# Side-chain swaps in a minibinder against an archaeal ERCC4 domain

The binder covered a largely helical surface of an archaeal ERCC4 domain-containing protein. This surface combined a patch of aromatic and aliphatic side chains, a pair of arginines and a second nonpolar site, with lysines around the edges.

Target sequence: MIVVDANEASENSKMVESLRKVVEVAVRPLEAGDYLILGANGKALVERKRIFDFLNSLKGRLWDQLTALKSFDGERLLILEGYLGLYRKSKWNEAAVLGLIDRIVVEWEIPIIPTPDVKATLTYLVWKHKKLGEEEKLREYPLRVSGREMTPQEQALYTLEGLCGHKTAKALLTHFKTLGDVIALFHGHSIAELESMLREVKVGGRRIPSTTIRRMHTAVNTVYTEPTSTWLEDRDAGPRGEGEDSGQGAKGEREG

The starting design, a three-helix minibinder of 64 residues: SLSIAEFWDNLTPEDRATLDRMKDELDALDQRGLGGDDDAYLEIYKQQKRIFEFLDEVWDRQAQ

Here is the predicted structure of the unmutated complex.
């Protein structure tokens, strides 16, 4: 749901119409901000300022509005709407404008989202609502991408190359014949036993390095535990957010 | 030299009314664009530019 401030809705009625096509909208007086975005997994309070209103607000009104925004328990955002670079074709002091932006972002810790016009503002509001409604997804990528079909011999070599270098993998398969026998060797023996048993296997005339043997043994004998997000497990047990909470991962991954 | 705060404090009622009218015109353009008139977005850019040009003119008068 997005709650639109009554004054913003009155002055920007086509924005409300456009939002209603894709999200649930309520129009209410807000104590602060122009848009309250309510998602299943978060909430954001958004102040919308056109560049000219932003510049006009410098005499203290801006700081009153930002103070009210800071009291919100959730994300607090300032949308700065307009072609901001236009001030460079004017008499406005560039360092003063940039210093104001720095003060809001750095000192007040209110992120600024620049948008060139009202269409970009609409796009951001819809995207942000969707983002706040998304569950955090586990990253499940293949560790490698294969673009071709392999013969069984190629597949055995390709798999073993994931554990060691190409030359070592080829030497092991040449000596032990099957991927299964190589894996069983590393599974069934200690590192010390493997160093003795592999002494006769040569790669470029040299023994397999102890570091390689240790790495392969570790990989073969490590218990696989699914990468955890206890947070995802809790959400799978409970309801998700409401309404137009359709998943699109505009932000790729969770940073831990 | 004229500060940003002094500039806004020194706006005459007439210049404030002109600025408000230009902002109202921008509001109307915003509604046209959101209503499906894609040509409105070039006019939005031009109107923003005109507002900056007007503010420059006001600045010059105040700096006298």
């Amino acid at each position: 749901m997005i709650v639109v401030d009554a004054n913003e809705a009155s002055e920007n009625s086509k924005m409300v119409e456009s939002l209603r096509k894709v999200v649930e909208v309520a129009v209410r007086p807000l104590e602060a901000g122009d848009y309250l975005i309510l998602g299943a997994n978060g909430k954001a309070l958004v102040e919308r300022k056109r560049i000219f209103d932003f510049l006009n607000s410098l005499k203290g009104r801006l700081w009153d509005q930002l103070t009210a925004l800071k009291s919100f328990d959730g994300e607090r955002l300032l949308i700065l709407e307009g072609y901001l670079g236009l001030y460079r074709k004017s008499k406005w002091n560039e360092a003063a404008v940039l210093g104001l932006i720095d003060r809001i972002v750095v000192e007040w810790e209110i992120p600024i989202i620049p948008t060139p016009d009202v269409k970009a503002t609409l796009t951001y509001l819809v995207w942000k609502h969707k983002k706040l409604g998304e569950e955090e997804k586990l990253r499940e990528y293949p560790l490698r991408v294969s673009g071709r079909e392999m013969t069984p011999q190629e597949q055995a070599l390709y798999t073993l190359e994931g554990l060691c270098g190409h030359k070592t993998a080829k030497a092991l398969l040449t000596h032990f014949k099957t991927l299964g026998d190589v894996i069983a060797l590393f599974h069934g023996h200690s590192i010390a036993e493997l160093e003795s048993m592999l002494r006769e296997v040569k790669v470029g005339g040299r023994r397999i390095p102890s570091t390689t043997i240790r790495r392969m043994h570790t990989a073969v004998n490590t218990v696989y535990t699914e990468p955890t997000s206890t947070w995802l497990e809790d959400r799978d047990a409970g309801p998700r957010g409401e309404g137009e909470d359709s998943g699109q991962g505009a932000k790729g991954e969770r940073e831990g | 030299s004229l500060s940003i705060a002094e500039f806004w404090d020194n706006l005459t009622p007439e210049d404030r009314a002109t600025l408000d009218r230009m902002k109202d015109e921008l509001d109307a353009l915003d509604q046209r664009g959101l209503g499906g008139d894609d040509d409105a977005y070039l006019e939005i850019y031009k109107q923003q530019k005109r507002i900056f040009e007007f503010l420059d003119e006001v600045w010059d008068r105040q700096a006298q």

All structures and outcomes came from computational prediction, and none was measured in an experiment. Each variant was built from and compared with the parent, the best design at that point.

## Lys23Met

Binder Lys23, in helix 2, formed a salt bridge with target Asp53. With methionine there, predicted binding was about the same. Met23 lay against target Phe52, while binder Asp30 lost its bridge to target Arg48. Nonpolar contact may have offset the lost charge pairs. The swap was not kept.

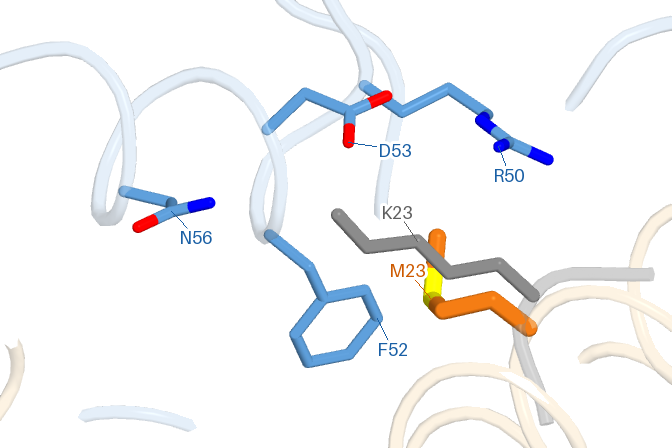
Lys23Met beside target Arg50, Phe52, Asp53 and Asn56, with the old side chain gray, the new orange and target residues blue. The close-ups each come from a single predicted structure, whose polar contacts are dashed; the text counts only contacts that most of the models share.

## Asp60Leu

Late in helix 3, binder Asp60 paired with target Lys91. The leucine variant scored level with the parent and was set aside. Leu60 still touched the lysine, suggesting that the salt bridge was dispensable.

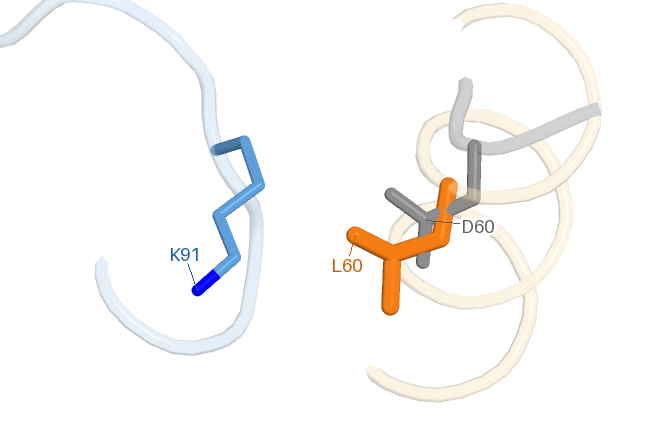
Asp60Leu beside target Lys91.

## Asp9Leu and Phe52Ile

Binder Asp9, in helix 1, grazed target Lys59, whereas binder Phe52, in helix 3, sat among target Ile51, Phe52, Leu55, Leu86, Tyr87 and Trp92. The double swap was predicted to weaken binding. Leu9 made no lasting contact, and Ile52 exchanged target Tyr87 and Trp92 for Lys89 and Ser90. Lost aromatic packing was a plausible cause, though neither swap was isolated.

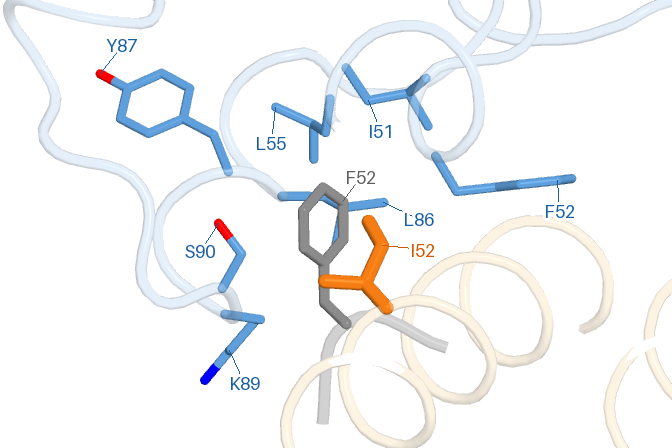
Phe52Ile among target Phe52, Leu86, Tyr87, Lys89 and Ser90.

## Asp30Ser and Ile51Leu

In helix 2, binder Asp30 bridged target Arg48 and Arg50, touched Val118 and lay near Glu81. In helix 3, binder Ile51 met target Phe52. This variant scored far below the parent and could not be placed reliably on the target. Removing the charge facing the arginines may have been responsible, but so may the altered shape at position 51.

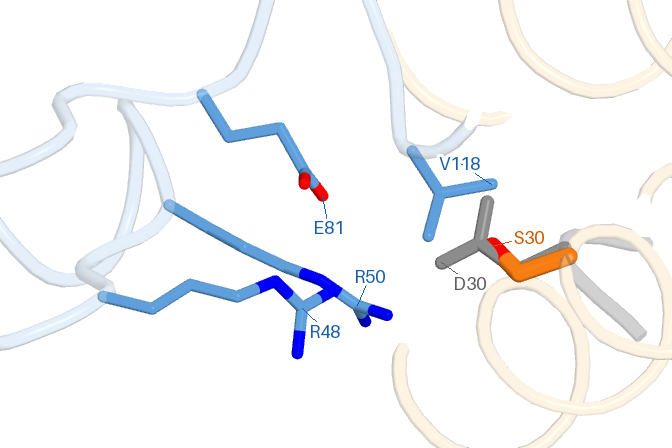
Asp30Ser with target Arg48, Arg50, Glu81 and Val118.

## Trp8Phe

Binder Trp8, in helix 1, rested against target Leu55, Asn56 and Trp92 and hydrogen-bonded to that leucine's backbone. The phenylalanine variant outperformed the parent in silico and replaced it. Phe8 kept all three neighbours without the hydrogen bond. Binder Ile4 now reached target Leu55, which binder Phe52 had left, and binder Leu55 met target Phe52. The smaller ring perhaps let the helices settle more favorably.

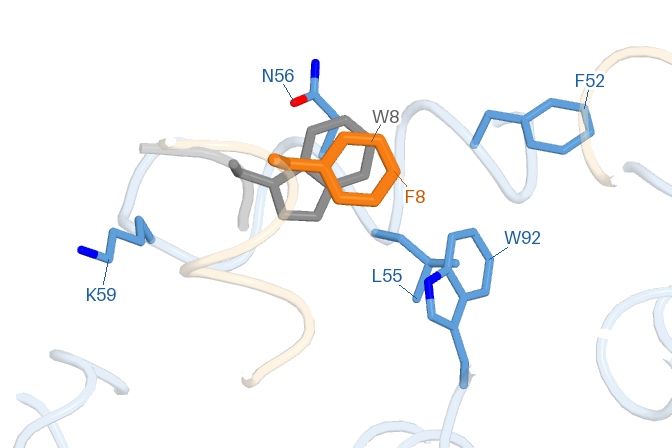
Trp8Phe near target Leu55, Asn56 and Trp92.

## Asp60Gln

In the Phe8 parent, binder Asp60 still formed its salt bridge with target Lys91. Glutamine left predicted binding essentially unchanged and was not adopted. Gln60 only brushed the lysine, again implying that this pair contributed little.

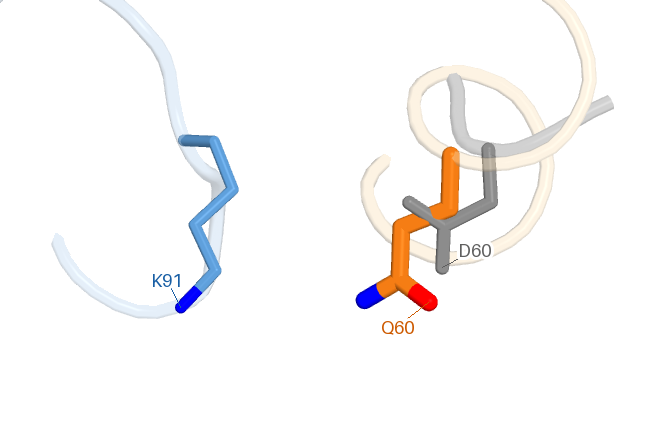
Asp60Gln next to target Lys91.

## Ala5Ser and Phe52His

Binder Ala5, in helix 1, touched target Lys59, and binder Phe52 contacted target Ile51, Phe52, Leu86, Tyr87 and Trp92. The variant scored about even with the parent, which was retained. Ser5 scarcely reached the lysine. His52 met target Leu86, Tyr87 and Ser90 and hydrogen-bonded to the Leu86 backbone. A flat ring with a polar bond may have compensated for reduced nonpolar contact.

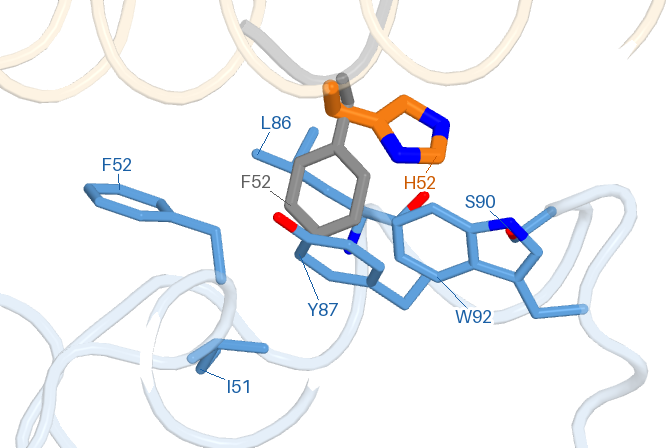
Phe52His among target Leu86, Tyr87, Ser90 and Trp92.

## Tyr45Asn

Binder Tyr45, in helix 3, lay across target Tyr83 and Leu86. Asparagine gave a poorer predicted binder. Asn45 only skimmed Tyr83, and binder Gln48 lost its packing against target Phe52, Gly82 and Tyr83. The large ring probably both covered this surface and supported its neighbour one turn away.

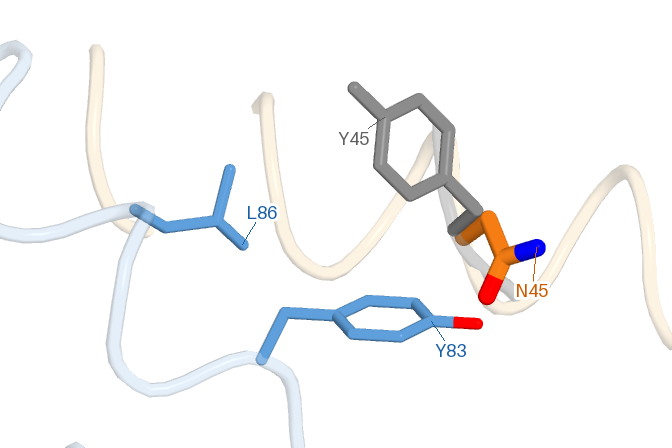
Tyr45Asn facing target Tyr83 and Leu86.

## Asp27Glu

Binder Asp27, in helix 2, made a salt bridge with target Arg50. Lengthening it had no clear effect on predicted binding, so the parent stood. Glu27 preserved the bridge but approached the like-charged target Glu11, and the extra reach apparently offered no net benefit.

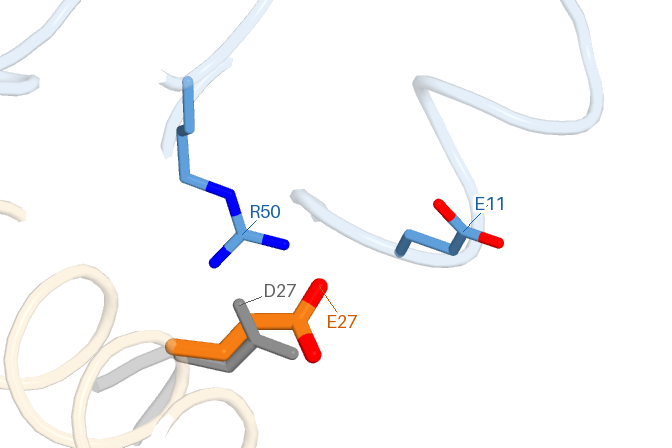
Asp27Glu with target Glu11 and Arg50.

## Asp27Asn

Asparagine removed the charge with which binder Asp27 engaged target Arg50. The variant matched the parent in silico and was not carried forward. Asn27 hydrogen-bonded to the arginine, suggesting that a neutral polar partner sufficed.

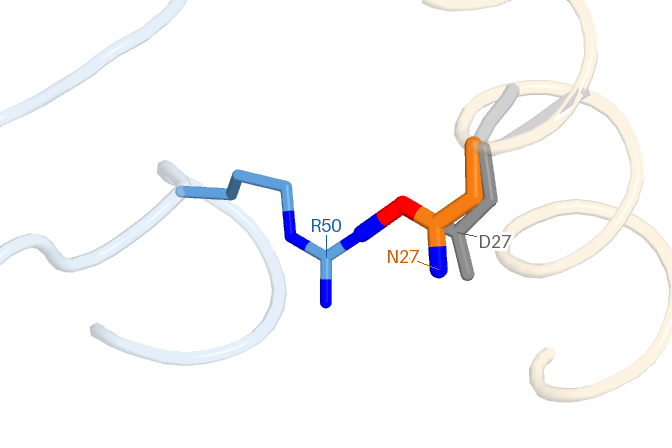
Asp27Asn beside target Arg50, with the old binder laid onto the new pose.

## Phe52Met

Binder Phe52, seated against target Ile51, Phe52, Leu86, Tyr87 and Trp92, was swapped alone for methionine. Predicted binding was weaker. Met52 retained only Leu86 and Tyr87, and binder Tyr45 and Trp59 lost hold of target Leu86 and Trp92, respectively. Since histidine had been tolerated, the missing feature was probably a rigid ring rather than hydrophobicity.

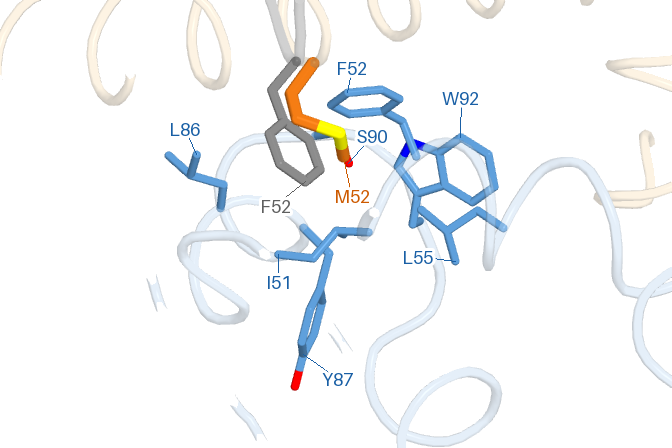
Phe52Met among target Ile51, Phe52, Leu86, Tyr87 and Trp92.

## Phe8Trp and Phe52Glu

Binder Phe8, which touched target Leu55, Asn56 and Trp92, reverted to tryptophan, while binder Phe52, in the aromatic patch, became glutamate. The result was a far poorer predicted binder with no dependable modelled arrangement. The reversion undid an earlier gain, and placing a carboxylate among nonpolar residues likely added a heavy cost.

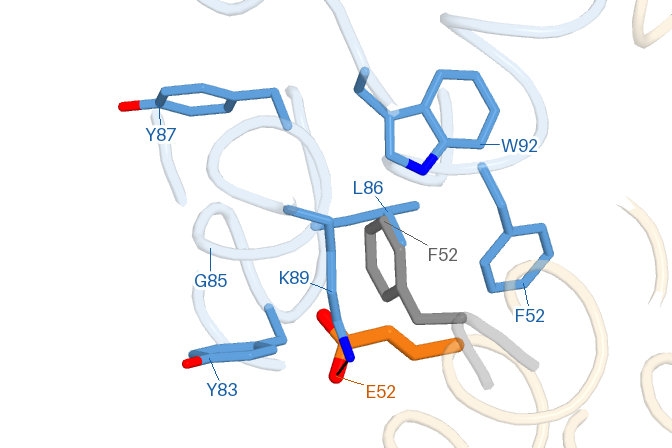
Phe52Glu with target Phe52, Tyr83, Leu86, Tyr87 and Trp92.

## Phe8Tyr and Phe52Ile

Binder Phe8 and Phe52, which both contacted target Trp92, became tyrosine and isoleucine. The variant greatly underperformed in silico. Tyr8 kept only target Asn56, and Ile52 again traded target Tyr87 and Trp92 for Lys89 and Ser90. Neither position now reached the tryptophan, which might explain the size of the loss, although the swaps' shares were unresolved.

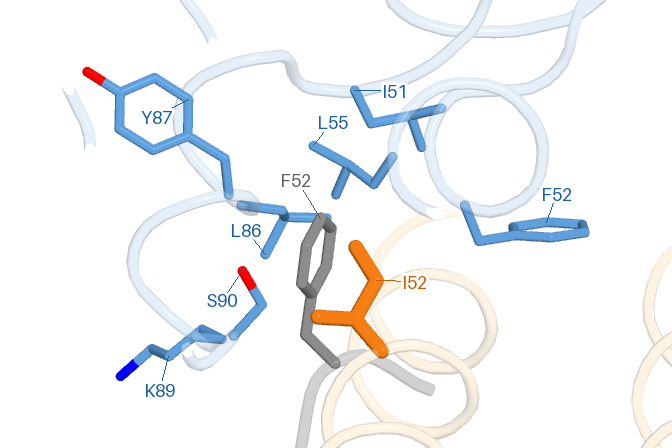
Phe52Ile near target Ile51, Leu55, Leu86, Tyr87 and Ser90.

## Leu19Phe and Phe52Trp

Binder Leu19, in helix 2, had no persistent target contact, while binder Phe52 occupied the aromatic patch. Enlarging both was predicted to strengthen binding, and this variant became the parent. Phe19 reached target Phe52 and Asn56. Trp52 met target Phe52, Leu86, Tyr87 and Trp92, and gained Leu55 in place of Ile51. Broader aromatic coverage probably helped, but neither swap could be credited alone.

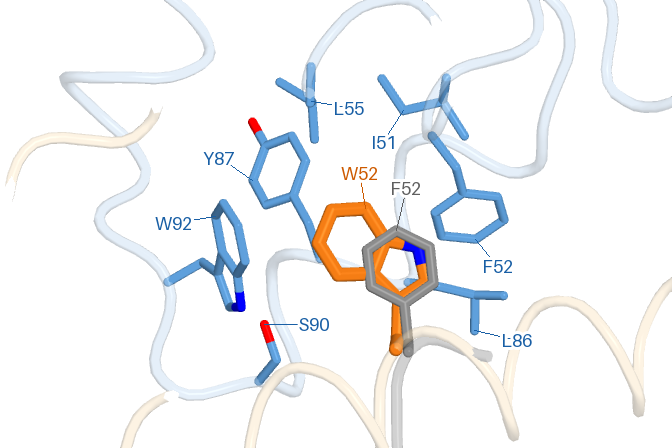
Phe52Trp among target Phe52, Leu55, Leu86, Tyr87 and Trp92.

## Gly33Tyr and Gln48His

Binder Gly33, in helix 2, lacked a regular partner. Binder Gln48, in helix 3, touched target Phe52, Gly82 and Tyr83 and hydrogen-bonded to the backbones of Tyr83 and Pro116. The variant scored alongside the parent without displacing it. Tyr33 reached target Asp117 and Lys119, while His48 added target Ile51 but lost both hydrogen bonds. Gains and losses may have cancelled.

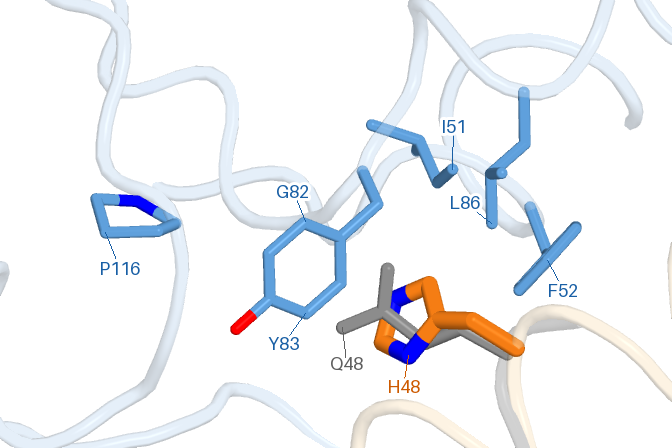
Gln48His with target Ile51, Phe52, Gly82, Tyr83 and Pro116.

## Leu34Lys and Asp56Leu

Binder Leu34, in helix 2, nestled among target Lys14, Met15, Val118 and Leu122, its backbone bonded to Ser18. Binder Asp56, in helix 3, touched target Ser90 and hydrogen-bonded to Trp92 and the Lys91 backbone. Predicted binding was far weaker after the swaps, and the binder's placement was uncertain. A charge in a nonpolar site, the loss of the aspartate's hydrogen bonds, or both could have been responsible.

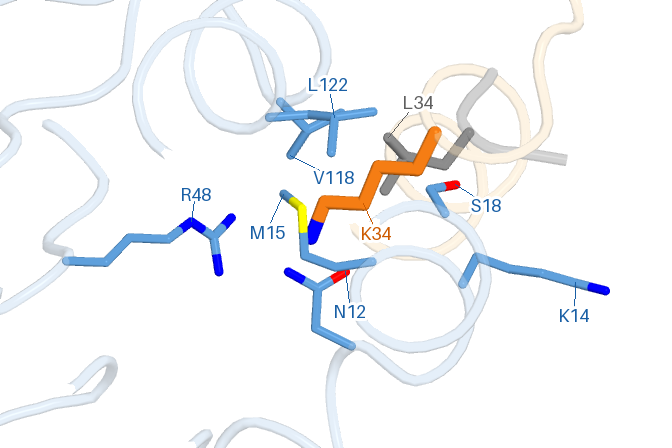
Leu34Lys near target Lys14, Met15, Val118 and Leu122, with the variant laid onto the earlier design's pose.

## Leu34Ile and Trp52Phe

Binder Leu34, in the site around target Met15, became isoleucine, and binder Trp52, in the aromatic patch, returned to phenylalanine. The variant scored below the parent. Ile34 kept the same partners, whereas binder Phe52 exchanged target Leu55 for Ile51 and binder Ile4 lost target Ala96. This pointed to the smaller ring, without excluding a cost from isoleucine's branching.

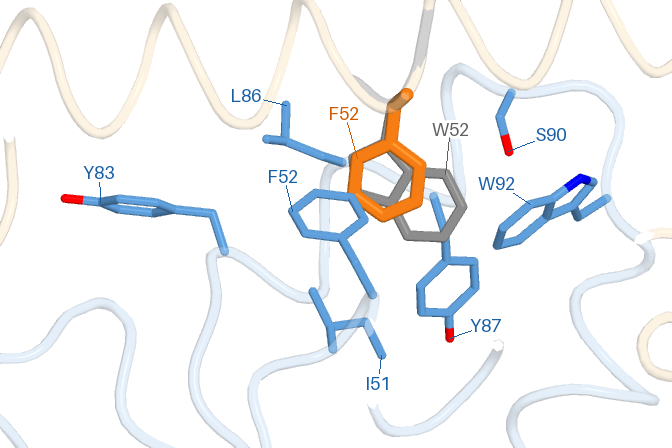
Trp52Phe among target Ile51, Phe52, Leu86, Tyr87 and Trp92.

## Trp8Phe, Leu19Phe and Phe52Trp together

The best design carried these three swaps and was a far better predicted binder than the starting design.

Final sequence: SLSIAEFFDNLTPEDRATFDRMKDELDALDQRGLGGDDDAYLEIYKQQKRIWEFLDEVWDRQAQ

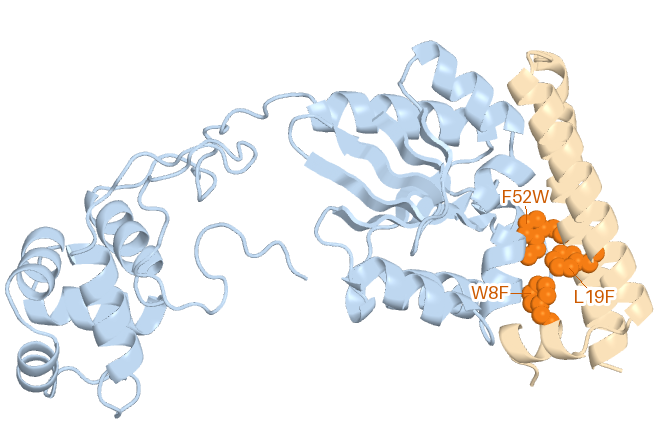
The final complex, with the target pale blue, the binder pale orange and the side chains from Trp8Phe, Leu19Phe and Phe52Trp as orange spheres.

The predictions favored aromatic coverage of the surface around target Phe52, Leu55, Leu86, Tyr87 and Trp92. On the binder, this meant phenylalanine rather than tryptophan at position 8, tyrosine rather than asparagine at 45, and a ring at 52, at best tryptophan accompanied by Phe19. They also favored keeping binder Asp30 opposite target Arg50, binder Leu34 in the second nonpolar site, and binder Ile51 and Asp56, although that evidence came only from paired swaps. The salt bridges at binder positions 23, 27 and 60 were individually replaceable.

The predictions disfavored non-aromatic side chains at binder position 52 and a short polar one at 45. Both variants that put a charge into a nonpolar site, at 34 or 52, fared very poorly, as did the one combining binder Tyr8 with Ile52.